# Editing a nanobody against acylphosphatase

The target, acylphosphatase: MSDRIRAHVYVSGRVQGVYYRANTRDTARERDIDGWVRNLDDGRVEAVFEGPREAVESMVGWCHTGSPKARVESVDAAYDDPEGVDGFEIRR

The starting nanobody: QLQLVESGGGLVQAGGSMRLSCAASGSISDDVMGWHRQAPGKQRELVAAIYKKYVNYDDSVKGRFTISRDNTKNTVYLQMNSLKVEDTAVYYCARSSVSRSTEVYWGQGTQVTVSS

Co-folded model of the target and the binder:
Amino acid sequence: MSDRIRAHVYVSGRVQGVYYRANTRDTARERDIDGWVRNLDDGRVEAVFEGPREAVESMVGWCHTGSPKARVESVDAAYDDPEGVDGFEIRR
Amino acid sequence: QLQLVESGGGLVQAGGSMRLSCAASGSISDDVMGWHRQAPGKQRELVAAIYKKYVNYDDSVKGRFTISRDNTKNTVYLQMNSLKVEDTAVYYCARSSVSRSTEVYWGQGTQVTVSS
Repeated sequence: MSDRIRAHVYVSGRVQGVYYRANTRDTARERDIDGWVRNLDDGRVEAVFEGPREAVESMVGWCHTGSPKARVESVDAAYDDPEGVDGFEIRR
Repeated sequence: QLQLVESGGGLVQAGGSMRLSCAASGSISDDVMGWHRQAPGKQRELVAAIYKKYVNYDDSVKGRFTISRDNTKNTVYLQMNSLKVEDTAVYYCARSSVSRSTEVYWGQGTQVTVSS
């Protein structure tokens, strides 16, 4: 686990009101990813993923499709050192 | 610009099987590959996606469809078993990167028609 990484992601498109956050949480938990996901006032979704590199990369990739009803237009991701987030939750 | 070419579609009877292929113009080993479909009068929807060991499927196809990839041939596959009339759609290959600020690249689509 010495190779843990953090991804900080912004998702644009039709991504609110389509169960994007719930699907993100469920998928992240299945992959043992820590972090959080929230809706932004500007209509985007913001997420943080922390964990093993490959698993975190898989979540960044997953964000391009999201939930079944989502219409993702863009995913903007940055990778950084972990900050020690524990568990995965939806935030306000 | 990356190119994706789907093949393998056609007409099949319900209960039958079909395998779709998607050839990429470059290496796919570090990319997310996926299949989407668009039925008449409906929006395009995810069918399956794969990134390294991670796979996910739409609930409507779990247990019937299998996504796989061959990185040496830069090709992704969709094995479709137990086909139903409601699986009739144009199937699109999709590719995205896990790096910063990436776009999704789409193939031209291949028609799958399931007859009863």

The site spanned a helical face of the target, including Glu57 and His64, and neighbouring strand residues from Arg71 to Tyr79. The nanobody's CDR2 loop lay against the helical face, CDR1 touched Gly61, CDR3 reached from His64 to Tyr79, and the framework met Thr65 and Arg71. Numbering is sequential along each chain and follows no antibody scheme.

Each step edited the reference, meaning the best nanobody so far. All structures and binding effects were computed, not measured, and may be mistaken.

1. Ser101 to Thr and Thr102 to Ile, both in CDR3, weakened predicted binding relative to the starting reference. Thr101 gained a hydrogen bond to target Asp76. Ile102 rested against target His64 and Val75 and bonded to the Val75 backbone, but gave up threonine's hydrogen bond to His64. Losing that hydroxyl may have outweighed the gains.

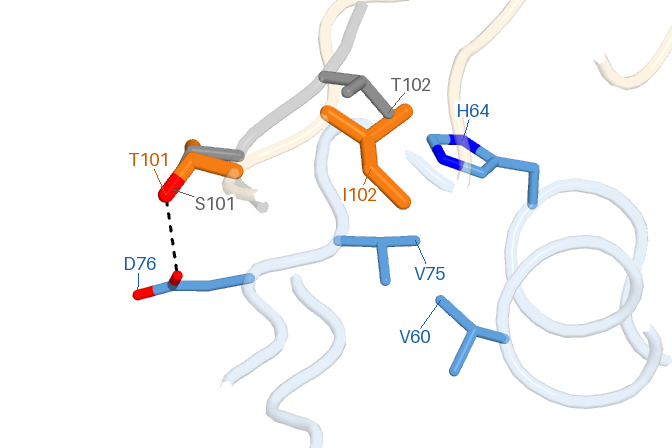
Ser101 to Thr and Thr102 to Ile near His64, Val75 and Asp76, with old side chains gray, new ones orange and target residues blue. Dashes in these pictures mark polar contacts in a single prediction; the text counts only contacts that most of the models share.

2. With Val32 to Thr in CDR1 and Arg100 to Gly in CDR3, predicted affinity went up. Thr32 sat against target Gly61 as valine had. Arg100 had only grazed target Ala77, whereas Gly100 formed a backbone-to-backbone hydrogen bond with it, and binder Thr102 gained another with target Val75. Glycine's flexibility plausibly let the loop align with the strand. Both edits entered the reference.

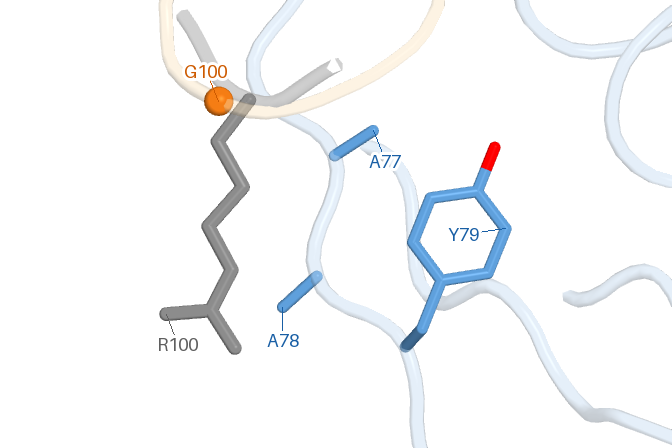
Arg100 to Gly beside target Ala77, Ala78 and Tyr79.

3. The variant with Ser96 to Gln and Glu103 to Leu was set against the reference, and its modelled binding was far inferior. In CDR3, Ser96 had leaned on target His64, while Glu103 had brushed His64, Glu73 and Ser74. The variant could not be placed reliably, so crowding by the longer glutamine was only a possible explanation.

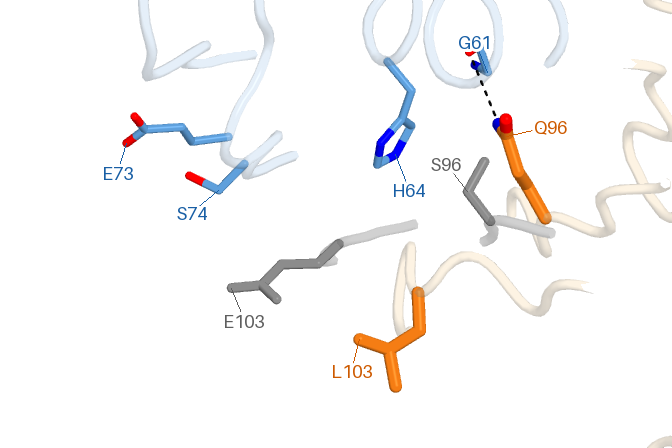
Ser96 to Gln and Glu103 to Leu near target His64, Glu73 and Ser74.

4. Ser99 to Thr and Thr102 to Ser left predicted binding about unchanged, and the reference stood. Binder position 99 stayed in marginal contact with target Tyr79. Ser102 preserved the hydrogen bonds to target His64 and the Val75 backbone, suggesting that threonine's methyl group was dispensable.

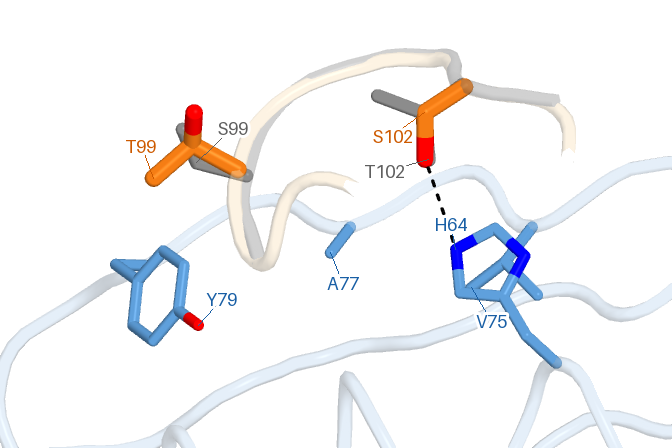
Ser99 to Thr and Thr102 to Ser with target His64, Val75 and Tyr79.

5. For Lys53 to Asn in CDR2 and Val98 to Leu in CDR3, predicted affinity fell sharply. Neither residue at 53 made a lasting target contact. Leu98 lay against target Glu57 and Val60 but lacked Val98's backbone hydrogen bond to Tyr79. Leucine branches farther from the backbone and may have displaced the loop, though an indirect effect from position 53 remained possible.

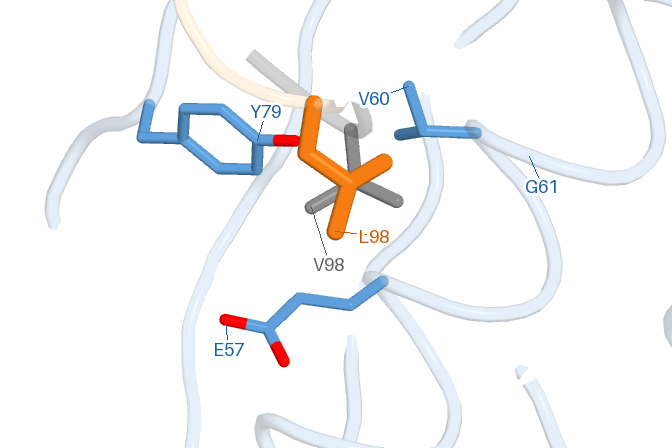
Val98 to Leu among target Glu57, Val60, Gly61 and Tyr79.

6. Compared with the reference, Ser96 to Gly with Thr102 to Glu gave far inferior computed binding. Both original residues had contacted target His64, and no dependable pose emerged for the variant. Glycine may have loosened CDR3, or the long, charged glutamate may have fitted poorly where a small hydroxyl had served.

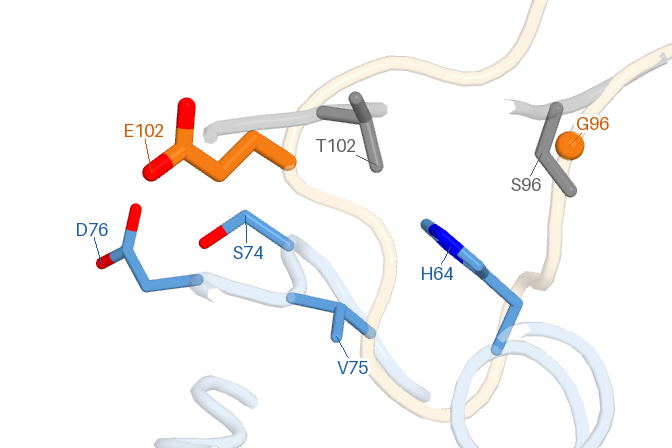
Ser96 to Gly and Thr102 to Glu, laid onto the reference pose, near target His64, Val75 and Asp76.

7. Gly100 to Leu and Ser101 to Ile greatly weakened predicted binding. Leu100 kept the backbone bond to target Ala77. Ser101, which in this reference hydrogen-bonded to target Asp76, gave way to a nonpolar group against that carboxylate, probably a poor exchange. Framework Gln43 also switched its hydrogen bond from target Arg71 to Arg14.

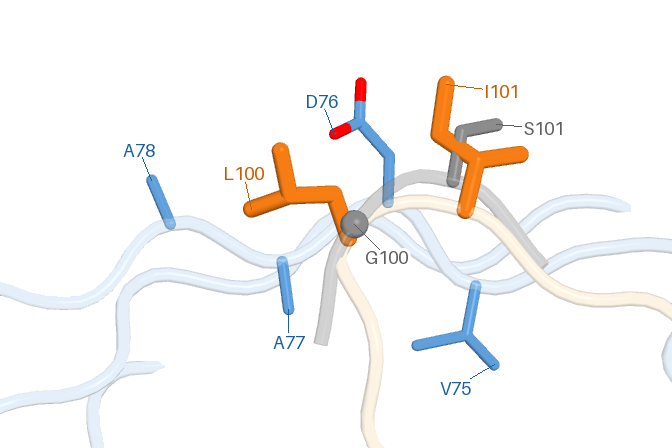
Gly100 to Leu and Ser101 to Ile along target Val75 to Ala78.

8. With Thr32 to Glu in CDR1 and Asn56 to Phe in CDR2, expected affinity went down, and the nanobody adopted a different pose. Position 32 left target Gly61 for a salt bridge with Arg21 and hydrogen bonds to the backbone of Gly17, Val18 and Tyr19. Position 56, once skimming target Arg31 and Trp62, now met Arg14, Val18 and Lys69. These new contacts apparently did not make up for the original arrangement.

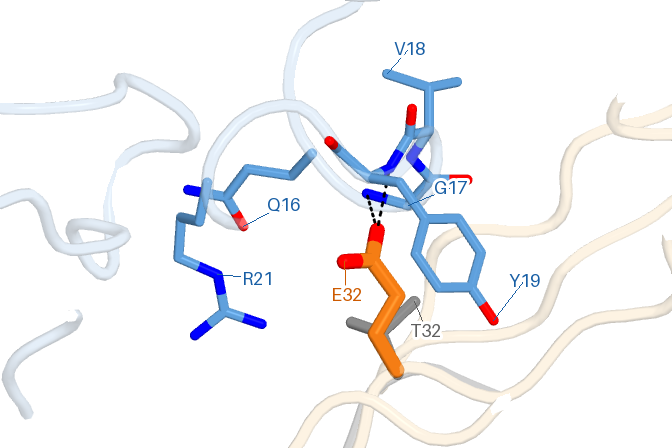
Thr32 to Glu near target Gly17, Tyr19 and Arg21, with the old binder laid onto the new pose.

9. The variant with Tyr54 to Ile and Asn56 to Tyr proved far inferior to the reference in modelled binding. Tyr54 had spread across target Arg31, Glu54, Ala55 and Ser58, a surface isoleucine would probably cover less well. Without a trustworthy pose, that loss could not be separated from the added bulk at 56.

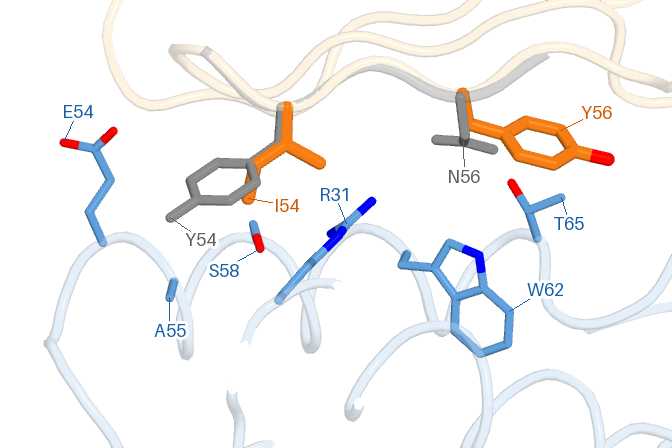
Tyr54 to Ile and Asn56 to Tyr, laid onto the reference pose, by target Arg31, Glu54, Ser58 and Trp62.

10. Tyr51 to Trp, Val98 to Ile and Gly100 to Arg together weakened predicted binding severely, leaving the pose uncertain. In CDR2, Tyr51 had touched target Ser58 and hydrogen-bonded to Glu57, which binder Val98 also contacted. Tryptophan is larger and lacks the hydroxyl, and restoring arginine may have undone the backbone pairing with target Ala77. No single edit could be blamed.

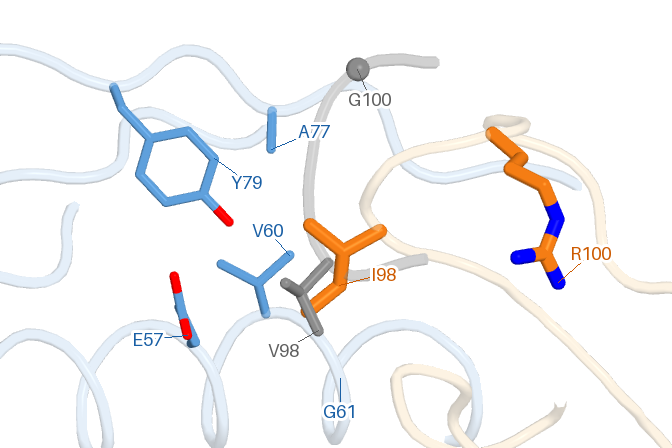
Val98 to Ile and Gly100 to Arg with target Glu57, Val60, Ala77 and Tyr79.

11. For Ser96 to Ala and Glu103 to Arg, predicted affinity rose, and both edits were carried forward. Ala96 rested on target His64 as serine had, and Arg103, like the glutamate, made only glancing contacts. The contacts did not explain the gain, although replacing a negative charge with a positive one near target Glu73 could have helped.

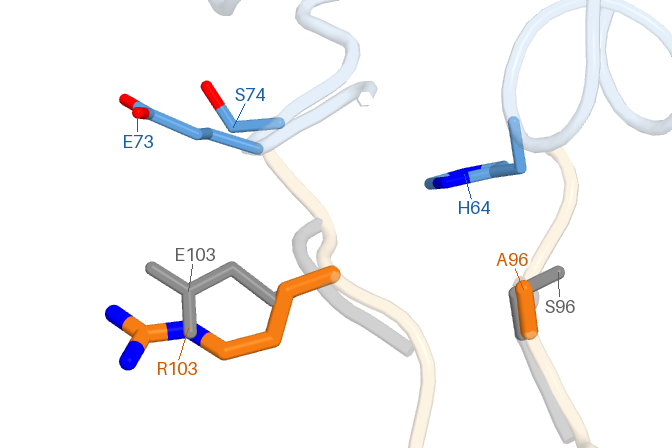
Ser96 to Ala and Glu103 to Arg beside target His64, Glu73 and Ser74.

12. Set against the new reference, Ala96 to Asn with Thr102 to Asn showed far inferior computed binding. Both positions still contacted target His64, but the backbone bonds from binder 102 to target Val75 and from binder Gly100 to target Ala77 disappeared. Binder Val98 also lost target Val60, while binder Tyr51 picked up Glu54. The larger amides seemed to pry CDR3 off the strand.

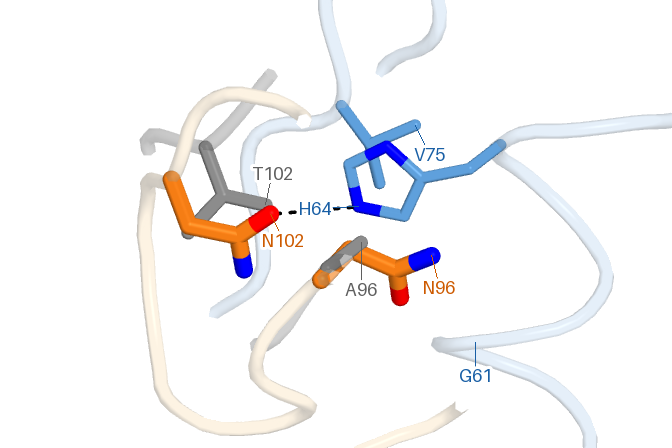
Ala96 to Asn and Thr102 to Asn near target Gly61, His64 and Val75.

13. Asn56 to Tyr and Ser99 to Thr weakened predicted binding by a wide margin. Tyr56 only skimmed target Arg31, Trp62 and Pro68. Thr99 lost a faint contact with target Ala77, and binder Ser101 settled against Asp76. Such small shifts left the drop unexplained, though Thr99's apparent harmlessness in step 4 cast suspicion on the tyrosine.

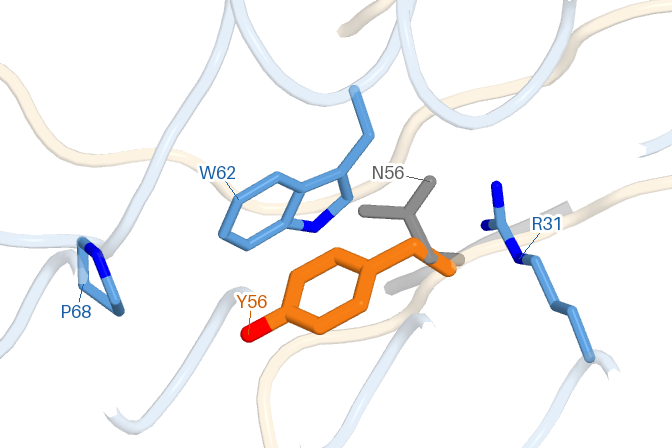
Asn56 to Tyr beside target Arg31, Trp62 and Pro68.

14. With Asn56 to Asp, Val98 to Ile and Thr102 to Ser, predicted affinity went up, and all three joined the reference. Asp56 turned a marginal contact with target Arg31 into a salt bridge. Ile98 retained valine's contacts and added packing against target Tyr79, while Ser102 kept threonine's hydrogen bonds. Elsewhere, binder Lys52 gained a salt bridge to target Glu54, binder Ser97 a backbone hydrogen bond to His64, and binder Arg103 contact with Ser74. Charge pairing and fuller packing were likely contributors, but neither was tested alone.

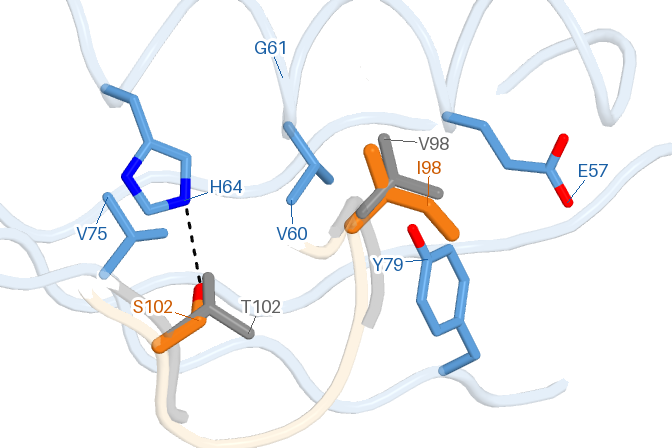
Val98 to Ile and Thr102 to Ser with target Glu57, Val60, His64, Val75 and Tyr79.

15. The variant with Gly100 to Leu and Val104 to His was far inferior to the reference in modelled binding. Leu100 still bonded to the backbone of target Ala77, and His104 lay against target His64 as valine had, but binder Ser99 lost its packing against Tyr79. That was little to explain so large a fall. As in step 7, replacing glycine may have strained the loop.

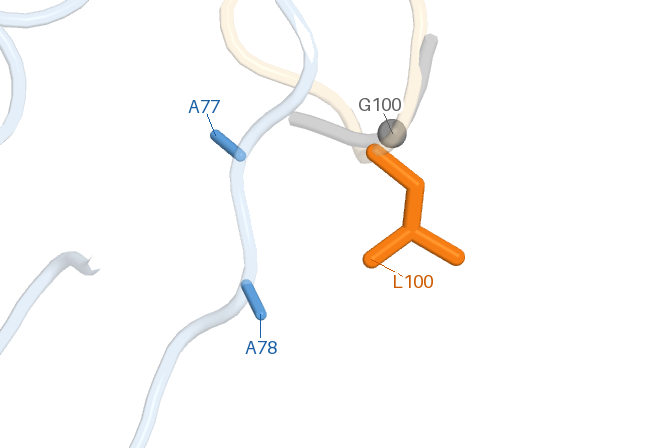
Gly100 to Leu next to target Ala77 and Ala78.

16. Ile98 to Val and Val104 to Thr left predicted binding essentially unchanged, and neither was kept. Val98 gave up packing against target Tyr79 but held the backbone bond to it, and Thr104 only grazed target His64. This suggested that isoleucine's extra packing had been a minor part of the gain in step 14.

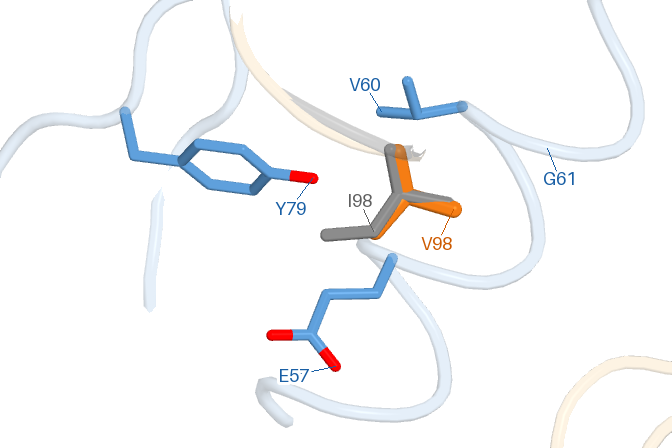
Ile98 to Val among target Glu57, Val60, Gly61 and Tyr79.

The best design overall came from step 14: QLQLVESGGGLVQAGGSMRLSCAASGSISDDTMGWHRQAPGKQRELVAAIYKKYVDYDDSVKGRFTISRDNTKNTVYLQMNSLKVEDTAVYYCARASISGSSRVYWGQGTQVTVSS

It carried Val32 to Thr, Asn56 to Asp, Ser96 to Ala, Val98 to Ile, Arg100 to Gly, Thr102 to Ser and Glu103 to Arg. Its predicted binding was far better than the starting nanobody's, and its interface was modelled with confidence.

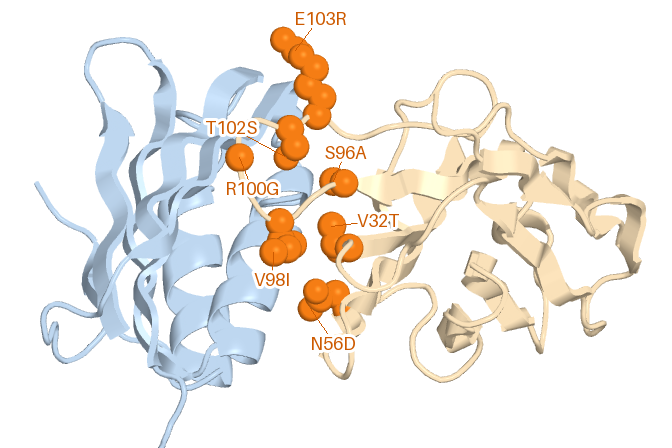
The whole final complex, with the target pale blue, the binder pale orange and side chains that differ from the start as orange spheres.

Against this target, the predictions favored a CDR3 whose backbone bonded along the strand, joining binder positions 98, 100 and 102 to target Tyr79, Ala77 and Val75. That went with valine or isoleucine at 98, glycine at 100, and serine or threonine at 102 for a hydrogen bond to target His64. Alanine or serine suited binder position 96, serine at 101 met target Asp76, and arginine at 103 reached the backbone of target Glu73 in the final model.

On the helical face, they favored keeping binder Tyr51 and Tyr54 and matching charges, with binder Lys52 against target Glu54 and Glu57, and binder Asp56 against target Arg31. They disfavored variants with aromatic rings at 56, amides at 96, leucine at 98, bulky residues at 100, or no hydroxyl at 102, and glutamate at 32 accompanied a different, poorer pose. Because every step combined edits, each of these preferences remained an inference.